# Reading side-chain changes in a minibinder

The starting design is an 81-residue minibinder that rests its opening loop and first helix against a carboxymuconolactone decarboxylase-like domain-containing protein from Pseudomonadota. All structures and binding effects here are computed, and only experiments could confirm them.

Target: MSSPSSRISYEAFRRDAAQVASALSAMSKAVDDSGLEKPLTELLKIRASQINGCAFCIQFHLNIAREKNIPRAKLDLVAAWHEAPALYSEREQAALAYTEALRSKLHEGVSDALYRKVAEQFPGEQMAFLTAAIANINAWNRIAVALQFAPPVKDEA

Starting binder: RRFLAVFSEDDVYMFLFAAEEPLRELRRLLRDGSDPEIEALIEEFEDEVDYVGENPDDDEALEEAFDLLDDLLDEFERLRR

Predicted starting complex, target first:
């Protein structure tokens, strides 16, 4: 029997790198417990995953969003949220803009103007948790893309 | 193992989503009660799914649930051949 390919499944990663998976889950749990609303954090996770081309994370977080009854129009249009601003609260728009900045132009830094705009919507410690939530999904995106985790596509019994 | 895993709500969802298709297919493939050992595994897994859904903060139960899911996925692959 030949060796398996160089790719690792989600299940194998969770089993064989349990301490790393647990650390990433601990970040997610801290964000979930921070008071940031889950519908907002799911939107930014979907958006980051689209930017990074991570099919696993796109499908997984869409599945969660549907279970939490996030409106379909918000999910369908999140990649183009700039063109549909009425669908998103000011907090959601700030989080989405921050998500895009932290992915696309990180080497250029985050401008003071953008940071202040985001911090107005996420005062105090919320800013730290929002930043960590975005970093966390980006880490998962890289793991899933590199190891080719299978997207959890549902349906078709 | 001395390591105590930490789980988030996302991990609970991952477990529930990953179990849906294999469980449905195993039930369809076993409709004549032809394999009592796999039937028992399915029943144990269904009980675990119910418990995890009702007790999402029980990290030990979720860790056990992932172990059972590995067993279920192995049987699913065996029966699909």
């Amino acid at each position: 029997m030949s060796s398996p390919s160089s790719r690792i499944s989600y299940e194998a990663f969770r089993r064989d790198a349990a301490q790393v998976a647990s650390a990433l889950s601990a970040m997610s749990k801290a964000v979930d417990d921070s008071g940031l609303e889950k519908p907002l954090t799911e939107l930014l996770k979907i958006r980051a995953s689209q930017i990074n081309g991570c099919a696993f994370c796109i499908q997984f977080h869409l599945n969660i969003a549907r279970e939490k009854n996030i409106p379909r129009a918000k999910l369908d249009l999140v990649a183009a949220w700039h063109e549909a601003p009425a669908l998103y609260s000011e907090r959601e728009q700030a989080a989405l803009a921050y998500t895009e900045a932290l992915r696309s132009k990180l080497h250029e830094g985050v401008s003071d103007a953008l940071y202040r705009k985001v911090a107005e919507q996420f005062p105090g410690e919320q800013m730290a948790f929002l930043t960590a939530a975005i970093a966390n999904i980006n880490a998962w995106n890289r793991i899933a893309v590199a190891l080719q985790f299978a997207p959890p596509v549902k349906d078709e019994a | 193992r001395r390591f105590l895993a930490v789980f988030s709500e996302d991990d609970v969802y991952m477990f529930l989503f990953a179990a849906e298709e294999p469980l449905r297919e195993l039930r369809r493939l076993l409709r004549d009660g032809s394999d009592p050992e796999i039937e028992a595994l399915i029943e144990e897994f269904e009980d675990e799914v119910d418990y995890v859904g009702e007790n999402p903060d029980d990290d030990e139960a979720l860790e056990e649930a992932f172990d059972l899911l590995d067993d279920l996925l192995d049987e699913f692959e065996r029966l699909r051949r």

In the binder's loop, F3 lies against target A18, Q19 and S22. In helix 1, D10 pairs with target K38 and K45, D11 with target R14, and E20 with target K154, while Y13, M14 and F17 surround target F60. Helix 3 contributes F66 and L73.

Each step changes the binder and is compared with the template, the best design so far.

## M14F + F66A

Q: What if helix 1 gains a ring and helix 3 loses one?

A: The pair is predicted to be highly damaging. F14 keeps methionine's contacts with target Y10, F56 and F60 and adds E11, but A66 no longer reaches target R14. Crowding or lost packing could be responsible.

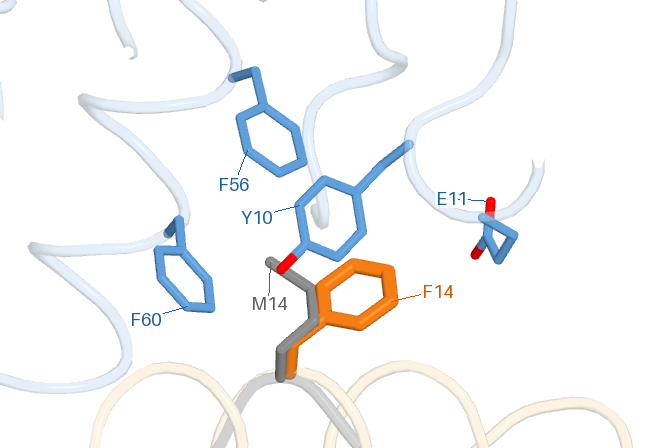
M14F beside target Y10, E11, F56 and F60, with the old side chain gray, the new one orange and target residues blue. The close-ups each come from a single predicted structure, whose polar contacts are dashed; the text follows the consensus of the predictions, so the two can differ.

## A5Q + F17M + F66L

Q: How do a polar loop residue and two nonaromatic replacements fare?

A: They come out far behind in the prediction. Q5 hydrogen-bonds to target R14, but L66 loses that residue, and M17 trades target I64 and E67 for P152. Flat rings may fit these surfaces better.

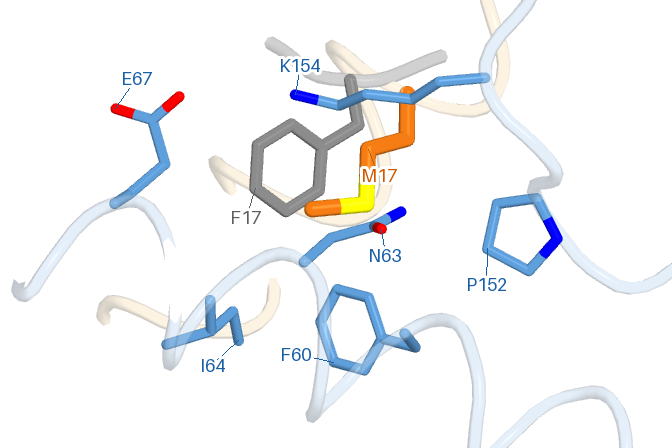
F17M with target F60, N63, I64, E67 and P152.

## A5S + D11Q + F17Y

Q: What follows from adding two hydroxyls and neutralizing an interface acid?

A: This is expected to reduce affinity sharply, and no reliable binding arrangement emerges. Glutamine cannot reproduce D11's salt bridge to target R14, a plausible but unisolated cause.

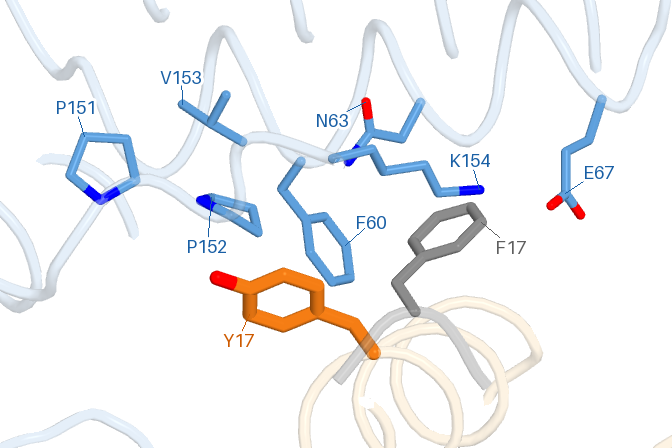
F17Y with target F60, N63, E67 and K154.

## F17L + D70E

Q: What about leucine in helix 1 and a longer acid in helix 3?

A: The variant underperforms badly in silico. E70 gains a salt bridge to target R15, but L17 leaves target F60, N63, I64 and E67 for K154, which loses its pairing with binder E20. The new bridge apparently cannot compensate.

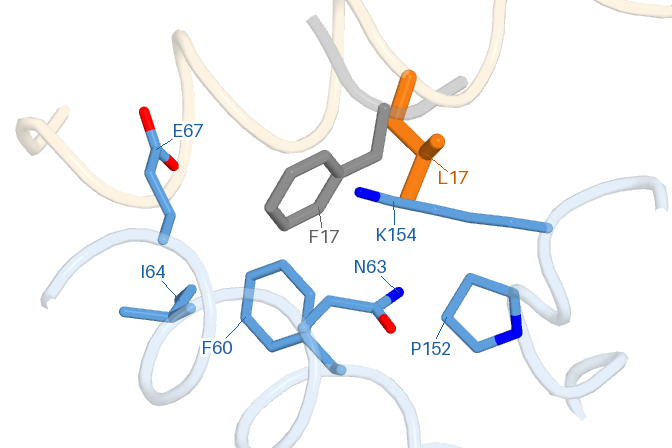
F17L with target F60, N63, I64, E67 and K154.

## F17D + E21D

Q: What do two aspartates in helix 1 do?

A: They are predicted to destabilize the complex. D17 gives up the ring's packing for a hydrogen bond to target N63 and a salt bridge to target K154, which may partly offset the loss. Neither acid at position 21 makes lasting contact.

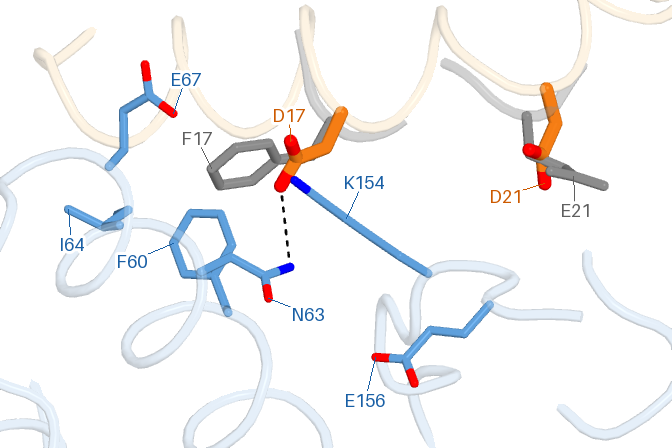
F17D + E21D with target F60, N63 and K154.

## F3W + F17L + E21R

Q: How does leucine fare alongside a larger loop ring and a charge reversal?

A: The prediction puts this set well behind. W3 keeps the same partners and R21 pairs with target D155. However, L17 again leaves target F60, and binder E20 again loses target K154, which casts suspicion on the leucine.

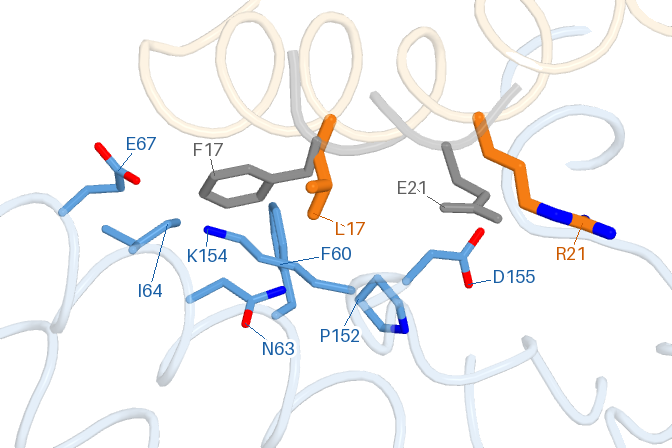
F17L + E21R with target F60, P152, K154 and D155.

## F3S + E9Q + D10L

Q: What happens without the loop's F3 ring and two acids in helix 1?

A: A severe destabilization is predicted, with no dependable placement of the binder. The changes remove F3's bulk and the charges that pair with target K68, K38 and K45; any of these could matter.

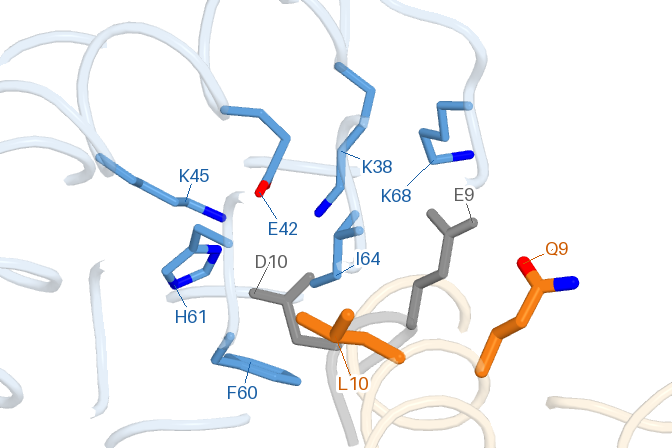
D10L + E9Q laid onto the template's pose, near target K38, K45 and K68.

## F7L + E9V + D10E

Q: Suppose position 10 stays acidic while its neighbors become aliphatic?

A: This is expected to reduce affinity greatly, and the pose is uncertain. F7 only grazes the target, but valine forfeits E9's bridge to target K68. The longer E10 may also sit poorly between the target's lysines and its acidic D32 and E42.

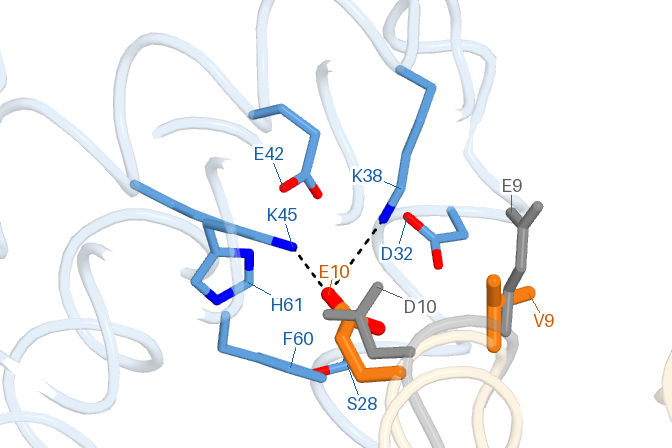
D10E + E9V with target D32, K38, E42 and K45.

## L4K + M14A + E21R

Q: What comes of two new positive charges and a smaller residue at 14?

A: The trio is expected to enhance affinity and becomes the template. A14 retains target Y10 and F60 but loses F56, and binder F17 loses target E67. K4, like leucine, just brushes target S22, and R21 has no stable partner. Relieved crowding or the acidic binder's reduced net charge might help; the contacts do not settle it.

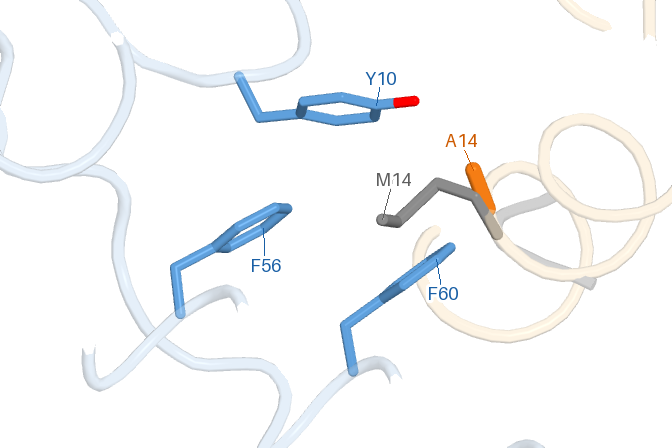
M14A with target Y10, F56 and F60.

## F17Y + L69R

Q: How does tyrosine at 17 combine with arginine in helix 3?

A: The combination underperforms heavily in silico. Y17 hydrogen-bonds to the backbone of target N63 but leaves F60 and I64, perhaps redirected by its hydroxyl. Position 69 still only skims target E11, while binder F66 loses target R14.

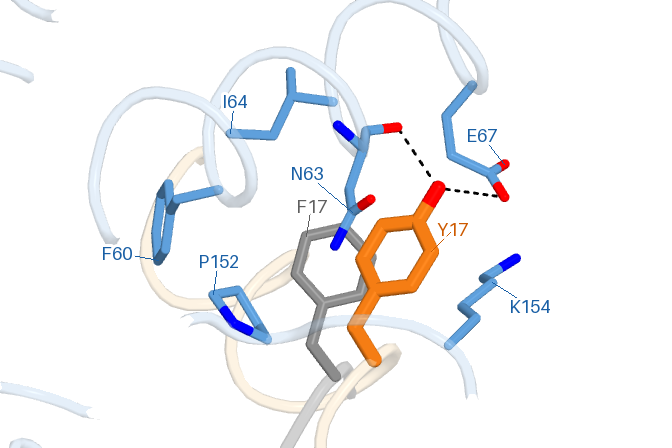
F17Y with target F60, N63, I64 and K154.

## F3L + Y13E

Q: What if two interface rings become leucine and glutamate?

A: The changes are predicted to be very damaging, leaving no trustworthy pose. Y13 covers target I64 and E67 in the template, so glutamate may both lose packing and repel E67. L3 could contribute too.

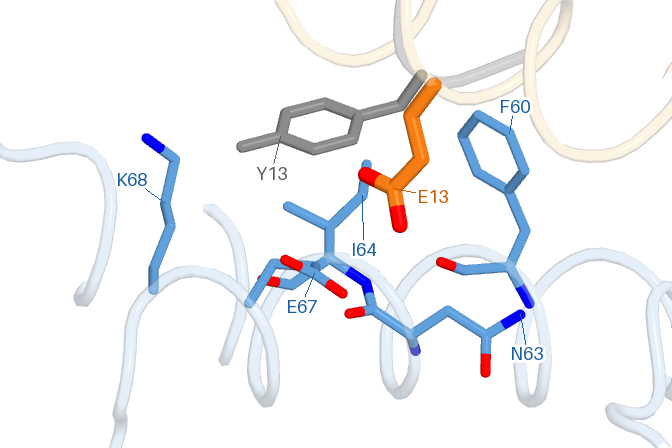
Y13E laid onto the template's pose, near target I64, E67 and K68.

## D10M + F17Y + R24M

Q: What do two methionines and a tyrosine bring to helix 1?

A: They fall far behind in the prediction. M10 packs against target F60 and W140 but surrenders the bridges to K38 and K45. M24 loses the template's bridge to target D155, and Y17 loses target I64. New contacts, including binder E9 with target K38, seem insufficient.

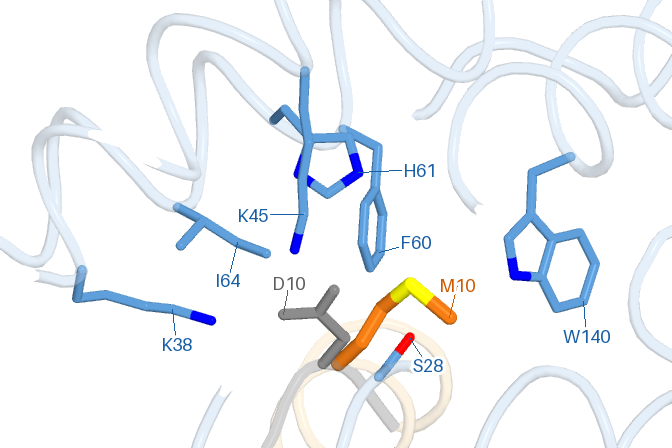
D10M with target K38, K45, F60 and W140.

## F3L + A18K

Q: How does leucine in the loop fare with lysine in helix 1?

A: The pair is predicted to destabilize the complex strongly, and its arrangement is unresolved. Leucine may cover F3's target patch poorly, or lysine may crowd a position where alanine only grazes target E11.

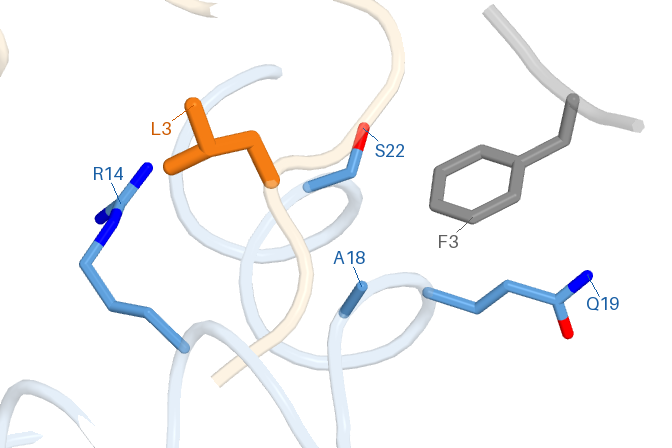
F3L laid onto the template's pose, near target A18, Q19 and S22.

## A18G + G53R

Q: What about glycine in helix 1 and arginine in helix 2?

A: This variant outperforms the template in silico and replaces it. G18 drops the faint touch on target E11, and position 53 has no persistent contact before or after. The contacts leave the gain unexplained.

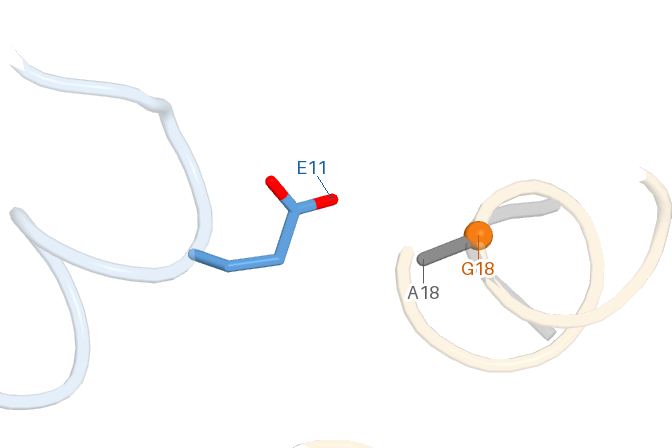
A18G with target E11.

## A5P + L30I

Q: What is the effect of proline and isoleucine in the binder's loops?

A: They are predicted to be tolerated, with essentially no change, so the template stays. P5 brushes target S22 as alanine does, and position 30 remains unengaged.

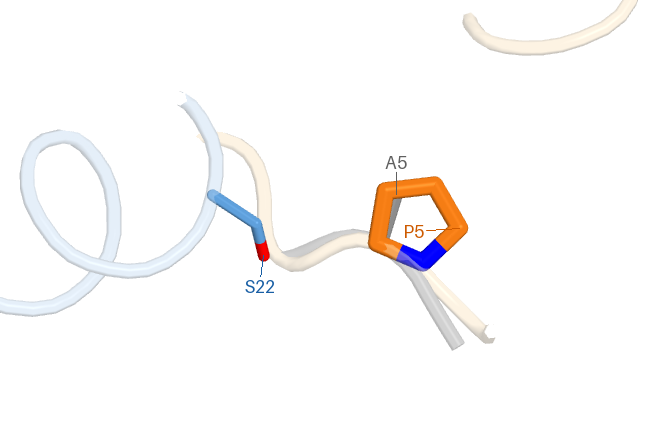
A5P with target S22.

## A5P + F45V + E48Q + E54A

Q: What if that proline accompanies three changes in helix 2?

A: The set is predicted to be advantageous, and all four carry forward. P5 still skims target S22, and the other positions make no steady contact. Since proline brings no gain in the previous step, helix 2 may be responsible, perhaps through folding or the removal of two negative charges.

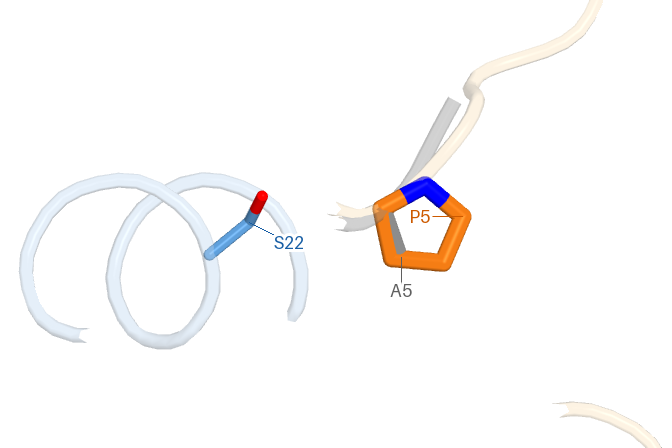
A5P beside target S22.

## F7W + R21K

Q: How do a larger loop ring and a different basic residue compare?

A: They come out about level in the prediction and are not kept. W7 grazes target R14 and K29, losing F7's faint touch on S25. Neither residue at 21 engages the target.

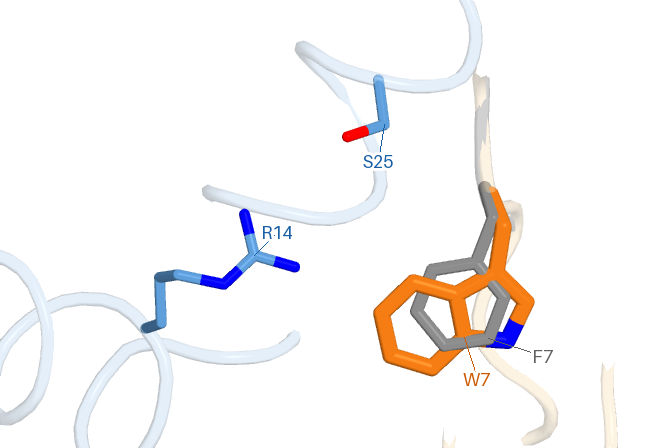
F7W with target R14 and S25.

## F7W + E77D

Q: And what of tryptophan with a shorter acid in helix 3?

A: Affinity is expected to stay much the same, and the template stands. W7 remains peripheral, and D77 loses only glancing contacts with target S2 and S3.

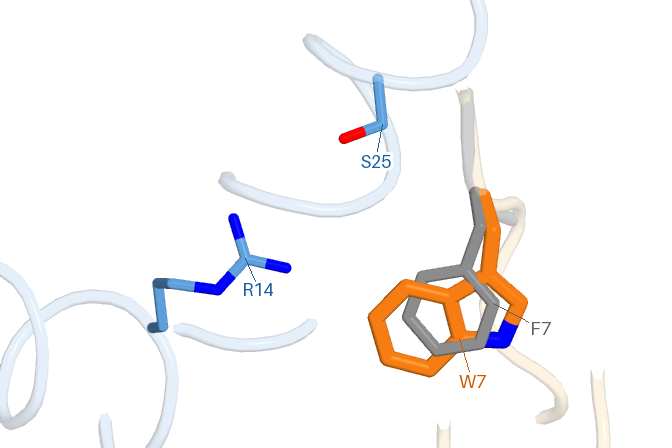
F7W beside target R14 and S25.

## What this target wants

The best design carries L4K + A5P + M14A + A18G + E21R + F45V + E48Q + G53R + E54A. It comes out far ahead of the start in the prediction, with a confidently modelled interface.

Final binder: RRFKPVFSEDDVYAFLFGAERPLRELRRLLRDGSDPEIEALIEEVEDQVDYVRANPDDDEALEEAFDLLDDLLDEFERLRR

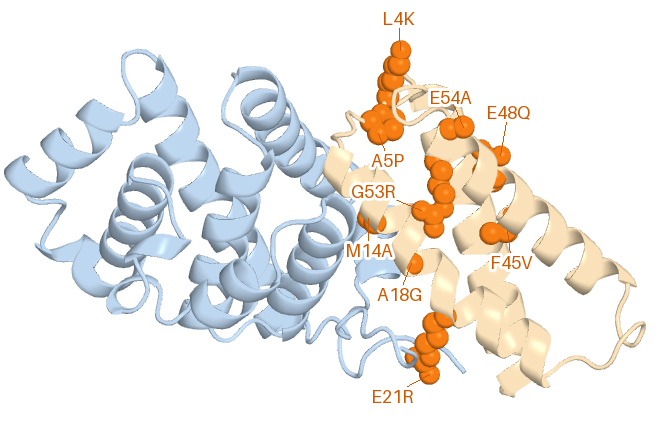
The final complex, with the target pale blue, the binder pale orange and side chains that differ from the start as orange spheres.

Because changes come in groups, individual preferences are inferences. The predictions favor aromatic binder residues: F3 against target A18, Q19 and S22, Y13 against target I64 and E67, F17 against target F60, N63 and I64, and F66 against target R14. Every variant replacing one of them falls behind.

They also favor matched charges: binder E9 with target K68, D10 with target K38 and K45, D11 with target R14, E20 with target K154, and R24 with target D155.

Small side chains appear to suit binder positions 14 and 18, while peripheral positions such as 5, 7 and 21 allow more variety. The predictions argue against trading the established rings and salt bridges for new contacts, and favor preserving them while adjusting the residues around them.